Engineer: Which surface does this nanobody cover on its target, the FixH protein from Dyadobacter?

The target sequence: MTYQPNSQQVTFVLPMYFTKAEIVFSKSSKSLENFSFKIVPTSKPVHAISTEILEKGQWLAQLIWSQGKSQFCSEQVIDIN

The starting binder: QVQLQESGGGLVQAGESLRLSCAASGGTFSVKIFGWFRQAPGKEREFVASILWSRGKAYAMDFVKGRFTISRDNSKNTLYLQMNSLKPEDTAVYYCAAGTRGGTINSDDGYDYWGQGTQVTVSS

Here is the predicted structure of the unmutated complex.
Amino acid sequence: MTYQPNSQQVTFVLPMYFTKAEIVFSKSSKSLENFSFKIVPTSKPVHAISTEILEKGQWLAQLIWSQGKSQFCSEQVIDIN
Amino acid sequence: QVQLQESGGGLVQAGESLRLSCAASGGTFSVKIFGWFRQAPGKEREFVASILWSRGKAYAMDFVKGRFTISRDNSKNTLYLQMNSLKPEDTAVYYCAAGTRGGTINSDDGYDYWGQGTQVTVSS
């Protein structure tokens, strides 16, 4: 998972066939007010999610996805100017 | 209780513009995010765009990016959807929605309150 501040987006790679995928953005304080985005399958394994909706500050980005019975998680801290 | 009322729908020709409004009333202090959804005949309701209420930052789906702009009027608790370069495939009932809890931005389950919808018809 790569944060691209100049393009205001997070990019990541998923298998072409996943059961479910979601990216969750949370403030470091573990607020109940997290924002998440469903990842819609496309014809390409590379996905991009805009960070323009996020307020300035430090966010934890958690990519959660599943394939069959297996669930995977990738995390990165990002700083929004 | 948040109450939402859409207006501004109608019949337009392809290539024209239309601006939808959504008036919010009731317990709007608890709203974190507003969104627009649409449902074409025979299809599932789909996410169009949303705006974070406290900051005014917007997110829109790629299929409308560059054509539709979501915005707000802070003083009137009113949400807008400016729709430019309309196409026949934009024909749908457009719904305003509000979310008061954290949730999925681009899915119905992120939104607790819904308007009645306003019809937009784009003829070729």
């Amino acid at each position: 998972m790569t944060y691209q501040p100049n393009s205001q987006q997070v990019t990541f790679v998923l298998p072409m066939y996943f059961t479910k995928a979601e990216i969750v953005f949370s403030k470091s304080s573990k607020s109940l007010e997290n924002f998440s985005f469903k990842i819609v399958p496309t014809s390409k394994p590379v996905h991009a999610i805009s960070t323009e909706i996020l307020e300035k500050g430090q966010w934890l980005a958690q990519l959660i996805w599943s394939q069959g019975k297996s669930q995977f998680c990738s995390e990165q801290v990002i700083d929004i100017n | 209780q948040v109450q939402l009322q859409e207006s501004g729908g109608g019949l337009v020709q392809a290539g024209e513009s239309l601006r939808l409004s959504c008036a919010a009333s009731g317990g709007t202090f608890s709203v974190k995010i507003f969104g627009w959804f649409r449902q074409a005949p025979g299809k599932e309701r789909e996410f169009v765009a949303s705006i974070l209420w406290s900051r005014g930052k917007a997110y829109a789906m790629d299929f409308v990016k560059g054509r539709f702009t979501i915005s707000r009027d802070n003083s009137k608790n009113t949400l807008y959807l400016q729709m430019n370069s309309l196409k026949p495939e934009d024909t749908a009932v457009y719904y305003c929605a509000a979310g008061t809890r954290g949730g999925t931005i681009n899915s119905d389950d992120g939104y607790d309150y819904w308007g009645q919808g306003t019809q937009v018809t784009v003829s070729s």

Analyst: It covers an exposed strand and a neighbouring loop. The binder's CDR3 pairs with the backbone of target Ser36 and lies against target Phe35, Phe37 and Lys38, while CDR2 gathers around target Ile53. Numbering is sequential along each chain. All structures and outcomes here are computed, with no measured affinities behind them.

Engineer: Each trial mutates the parent, the best design so far. Is the binder weaker or stronger with L52F?

Analyst: Neither, by prediction. Phenylalanine rests against target Phe35 and Ile53 as leucine does, so the larger side chain finds no new partner. Binder Tyr59 loses touch with that isoleucine. The parent stays.

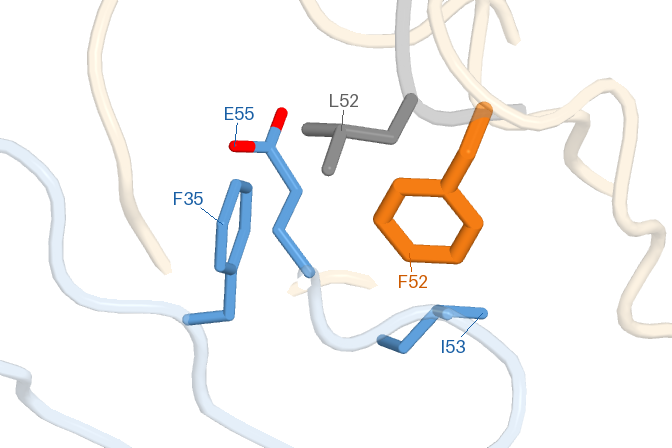
L52F near target Phe35, Ile53 and Glu55, with the old side chain gray, the new one orange and target residues blue. Throughout, dashed lines are the polar contacts of just the one model drawn; the description keeps to bonds found in a majority of the models.

Engineer: Is a variant with L52T and N106Y better, worse or the same?

Analyst: Far worse in prediction, with no reliable placement on the target. Threonine shortens the CDR2 side chain covering target Phe35 and Ile53. Tyrosine replaces a CDR3 asparagine that hydrogen-bonds to the backbone of target Lys38. Either could be responsible.

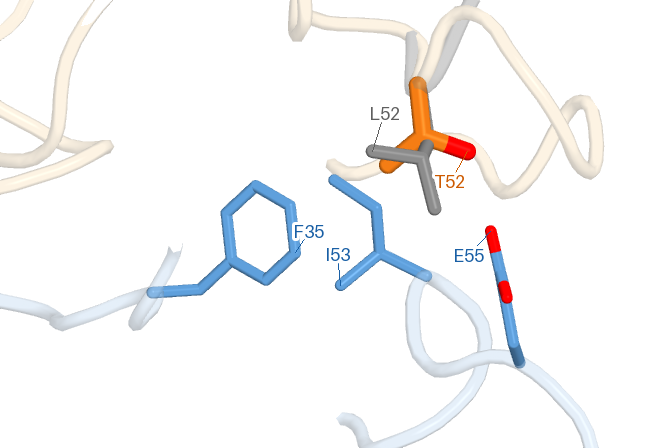
L52T beside target Phe35, Ile53 and Glu55, with the variant overlaid on the parent's pose.

Engineer: What does F34Y do to affinity?

Analyst: It leaves predicted affinity about unchanged. This CDR1 position has no lasting contact with the target as either residue, so the added hydroxyl gains no partner there. We keep the starting design.

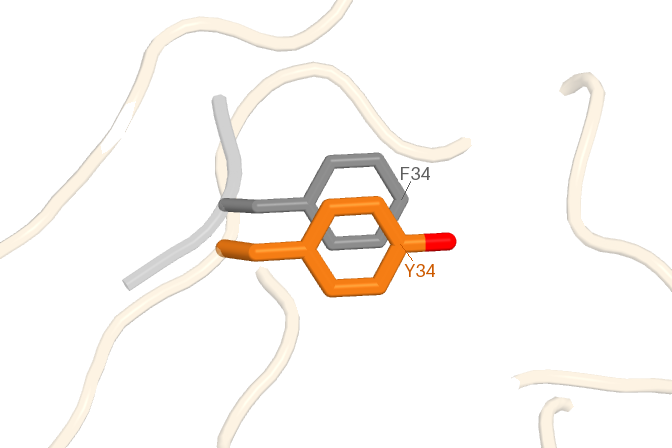
F34Y, with no target residue close enough to draw.

Engineer: Do S50P, K57R and A58S together make a stronger binder?

Analyst: Yes, stronger as modelled. In CDR2, Pro50 settles against target Ile53, which serine only grazes. Where lysine meets just that isoleucine, Arg57 also reaches target Leu54 and Glu55 and hydrogen-bonds to the backbone of target Glu52. Binder Ser58 brushes Glu52. The broader grip on the loop may outweigh binder Thr104 losing its hydrogen bonds to target Ser36, though no mutation earns the credit alone. All three enter the parent.

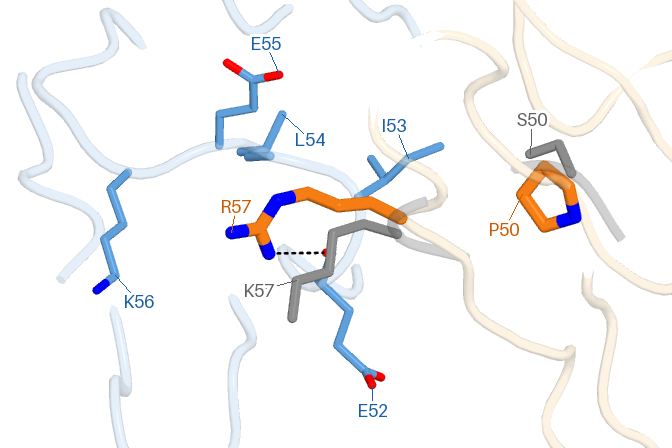
K57R and S50P by target Glu52, Ile53, Leu54, Glu55 and Lys56.

Engineer: Is the effect of L52H positive, negative or null?

Analyst: Positive, the prediction says. Histidine lies against the same target Phe35 and Ile53 as leucine, so the contacts don't explain the gain. A small polar ring might suit a hydrophobic patch with acidic neighbours. His52 is carried forward.

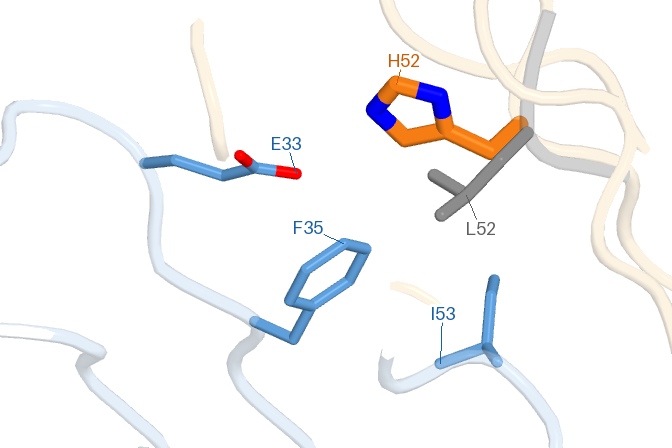
L52H with target Glu33, Phe35 and Ile53.

Engineer: Suppose I say K32Y with I105Q would impair recognition. True?

Analyst: True, and the predicted loss is large. Binder Lys32 skims target Leu32, Glu33 and Asn34, and tyrosine gives that up. Gln105 keeps the backbone pairing with target Ser36 and even adds a hydrogen bond there, but it puts a polar amide against target Phe35 and Phe37, which may be costly. Binder His52 also loses target Ile53.

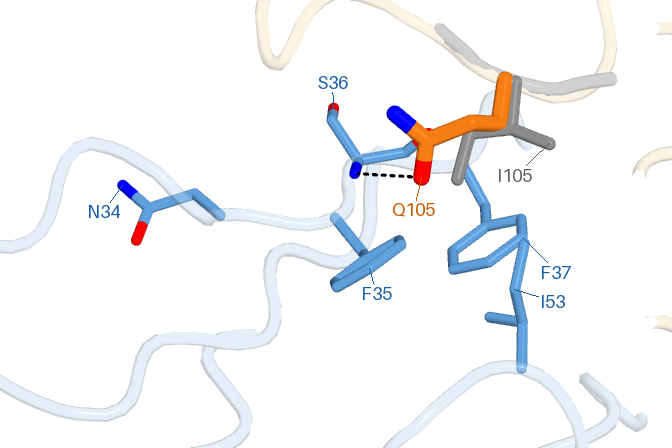
I105Q among target Asn34, Phe35, Ser36, Phe37 and Ile53.

Engineer: Weaker or stronger with S58R and Y59H?

Analyst: Much weaker in the model, and the pose shifts. Arg58 gains a hydrogen bond to the backbone of target Glu52, but His59 gives up tyrosine's contacts with target Phe37, Ser50, Glu52 and Ile53. Binder Arg55 loses the parent's salt bridges to target Glu33 and Glu55. New contacts from binder Lys32 and His52 apparently cannot compensate.

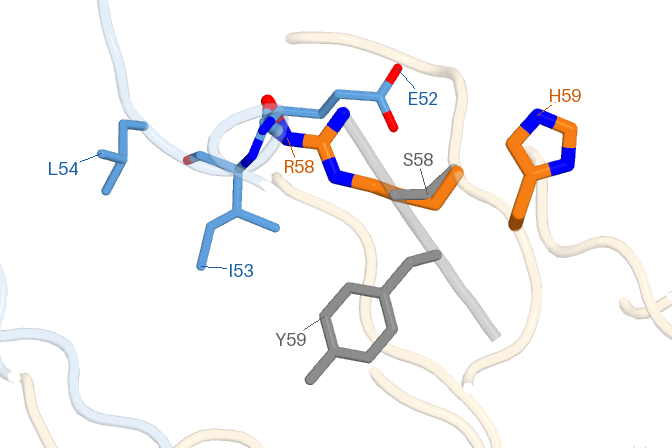
Y59H and S58R near target Glu52, Ile53 and Leu54, with the parent overlaid on the new pose.

Engineer: How does the combination of K32Y, T104V and I105Q compare with the parent?

Analyst: It is predicted to be far worse. Val104 adds contact with target Ser36, but Tyr32 again leaves the target and Gln105 again sits against the target's phenylalanines. Valine fails to rescue that pair.

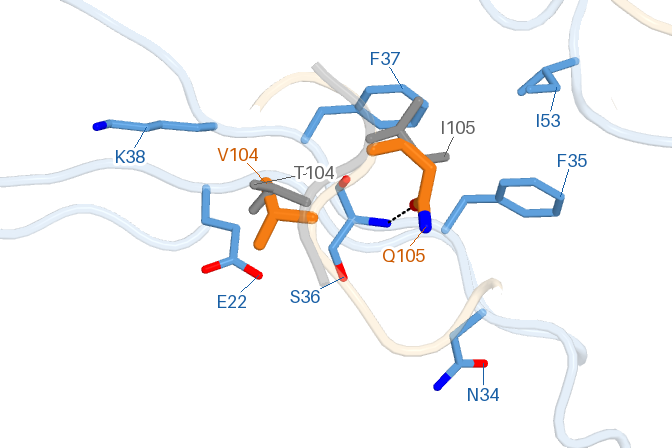
I105Q and T104V with target Glu22 and the stretch from Asn34 to Lys38, plus Ile53.

Engineer: What does T104V alone do to affinity?

Analyst: Computed affinity stays about level. Valine keeps threonine's contacts with target Phe37 and Lys38 and adds Ser36. The two side chains have similar shapes, and the hydroxyl seems dispensable in this parent, which keeps Thr104.

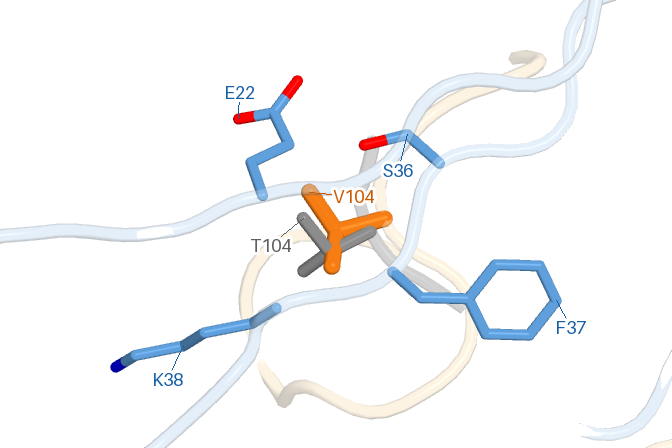
T104V beside target Glu22, Ser36, Phe37 and Lys38.

Engineer: Is S30G with T104V a stronger binder?

Analyst: No, it is expected to bind about as well. Position 30 in CDR1 makes no persistent target contact as serine or glycine, and Val104 behaves as before. Neither is kept.

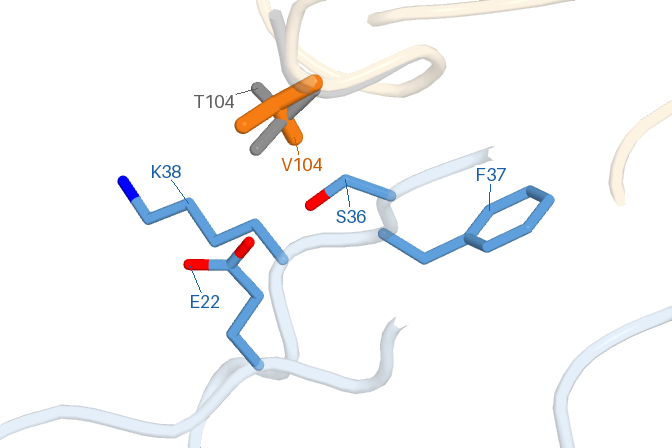
T104V in this variant, with target Glu22, Ser36, Phe37 and Lys38.

Engineer: Are K32Y and S107E positive, negative or null together?

Analyst: Negative, as predicted. Glu107 turns serine's simple contact with target Lys38 into a salt bridge. However, Tyr32 only brushes target Glu33, and binder Arg55 loses its salt bridge to that glutamate. Exposed ion pairs often gain little over solvation, and removing a lysine near an acidic residue may hurt.

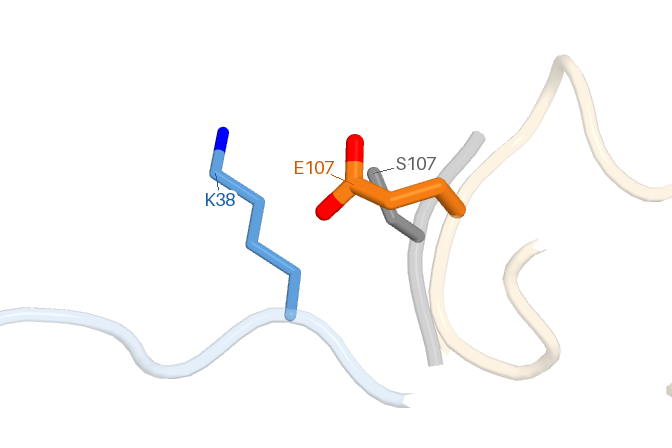
S107E next to target Lys38.

Engineer: N106R would impair recognition. True?

Analyst: True, severely so in the prediction, which finds no dependable pose. Binder Asn106 rests on target Phe37 and hydrogen-bonds to the backbone of target Lys38. Arginine is probably too long for that arrangement, and it brings positive charge near the lysine. Here a single mutation accounts for the loss.

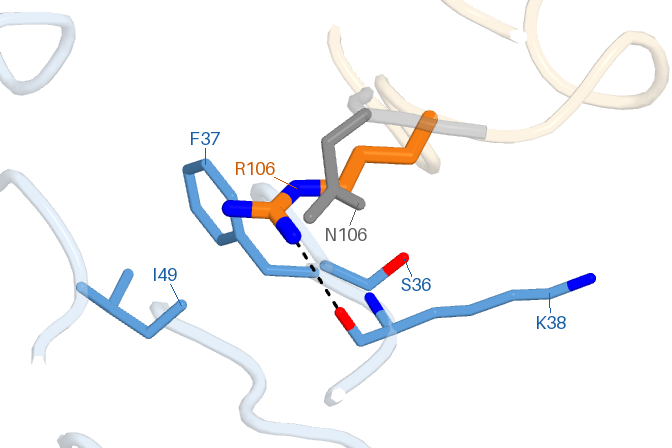
N106R near target Ser36, Phe37, Lys38 and Ile49.

Engineer: Weaker or stronger with P50I and S58T?

Analyst: Weaker, by the model. Ile50 only grazes target Ile53, where proline fits snugly, and Thr58 makes just glancing contacts with target Glu52 and Ile53. Binder His52 and Tyr59 both lose that isoleucine, and Tyr59 also loses Glu52, suggesting that CDR2 sits less well on the loop.

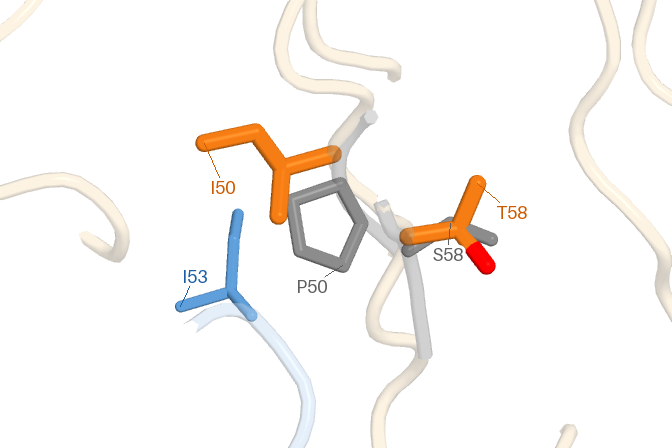
P50I and S58T around target Ile53.

Engineer: Is Y59K with T104E better, worse or the same?

Analyst: Far worse in prediction, without a trustworthy pose. Lysine removes the ring spanning target Phe37 and Ile53, while glutamate puts a charge where threonine meets target Phe37 and Lys38. Charges beside that aromatic surface may be hard to accommodate.

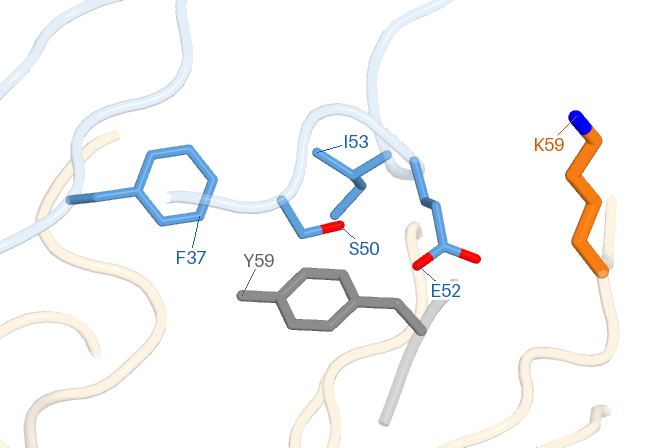
Y59K with target Phe37, Ser50, Glu52 and Ile53, the variant overlaid on the parent's pose.

Engineer: What do Y59F and N106T do to affinity?

Analyst: They lower predicted affinity sharply, and no convincing complex emerges. Phenylalanine removes only the hydroxyl from a ring lying by target Ser50 and Glu52. Threonine removes the amide from the residue that bonds to target Lys38. Both changes look modest, and their effects can't be separated.

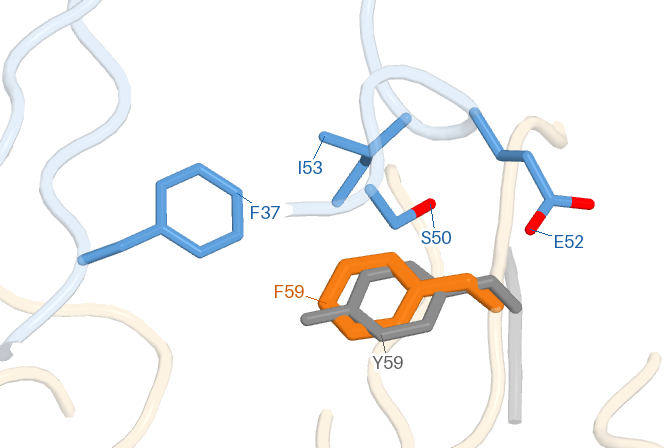
Y59F among target Phe37, Ser50, Glu52 and Ile53.

Engineer: Do S58K, I105G and N106L give a stronger binder?

Analyst: No, a far weaker one as computed, with its position uncertain. Glycine strips away the side chain against target Phe35 and Phe37 and may loosen the backbone pairing. Leucine has no side-chain group to bond with target Lys38. Lys58 replaces a serine that hardly meets target Glu52.

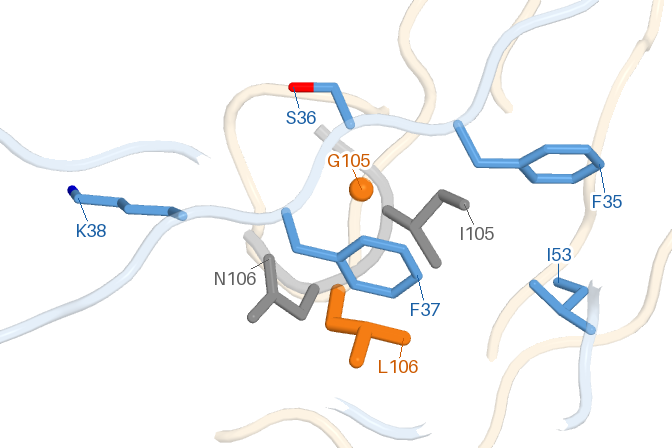
N106L and I105G by target Phe35 through Lys38 and Ile53, the variant overlaid on the parent's pose.

Engineer: Is the effect of K32Q, Y59S and I105M positive, negative or null?

Analyst: Strongly negative in the model, which cannot place the binder reliably. Gln32 removes a charge near target Glu33, Ser59 removes the broad ring over target Phe37 and Ile53, and Met105 puts a flexible chain in place of a branched one by the target's phenylalanines. Any of them could contribute.

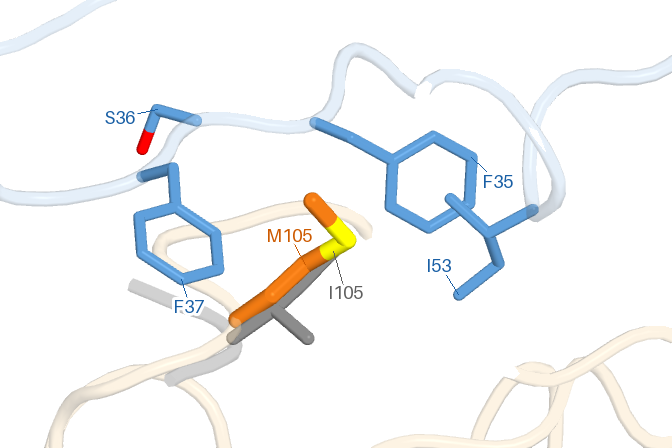
I105M beside target Phe35, Ser36, Phe37 and Ile53.

Engineer: T104Y with I105V would impair recognition. True?

Analyst: Not true; predicted recognition improves greatly. Tyr104 keeps threonine's contacts with target Phe37 and Lys38, adds Ser36, and reaches target Glu22 with a hydrogen bond. Val105 preserves isoleucine's backbone pairing and its contact with both target phenylalanines. Tyrosine's reach is a plausible explanation, but neither mutation is tried alone. Both are kept.

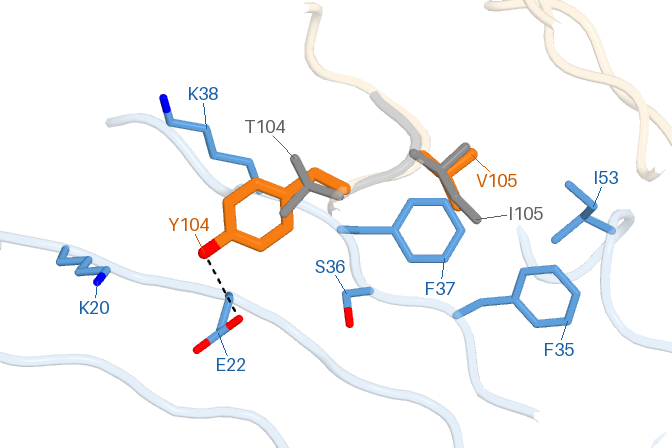
T104Y and I105V with target Lys20, Glu22, Phe35 through Lys38, and Ile53.

Engineer: Which design is best overall?

Analyst: That one, carrying S50P, L52H, K57R, A58S, T104Y and I105V. Its modelled interface is confident, and it is predicted to be far better than the start.

The final sequence: QVQLQESGGGLVQAGESLRLSCAASGGTFSVKIFGWFRQAPGKEREFVAPIHWSRGRSYAMDFVKGRFTISRDNSKNTLYLQMNSLKPEDTAVYYCAAGTRGGYVNSDDGYDYWGQGTQVTVSS

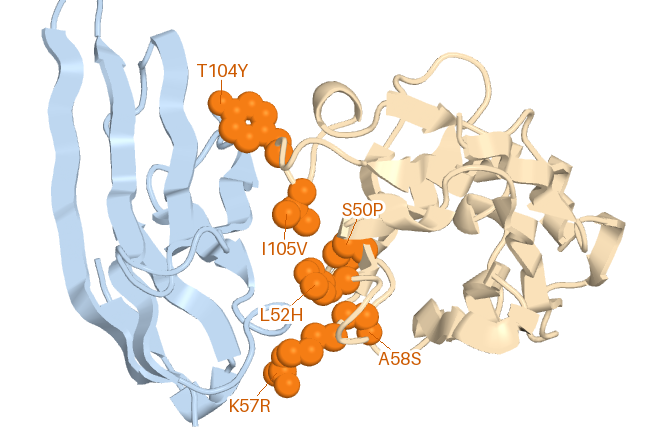
The final complex, with the target pale blue, the binder pale orange and side chains differing from the start as orange spheres.

Engineer: So what does this target want from a binder?

Analyst: The predictions favor covering its Phe35, Phe37 and Ile53 while satisfying the polar groups around them. In CDR3, that means a branched hydrophobic residue at 105, its backbone paired with target Ser36, flanked by Tyr104 reaching target Glu22 and Asn106 bonding to the backbone of target Lys38. In CDR2, they favor Pro50, His52 and Tyr59 around target Ile53, Arg57 along the loop's backbone, and Arg55 paired with target Glu33 and Glu55.

They argue against arginine at binder position 106. Every variant replacing binder Tyr59 or Lys32, or putting glutamine, glycine or methionine at 105, also fares worse, though always alongside other mutations. An extra hydrogen bond or salt bridge is no assurance of predicted gain when the existing contacts are disturbed.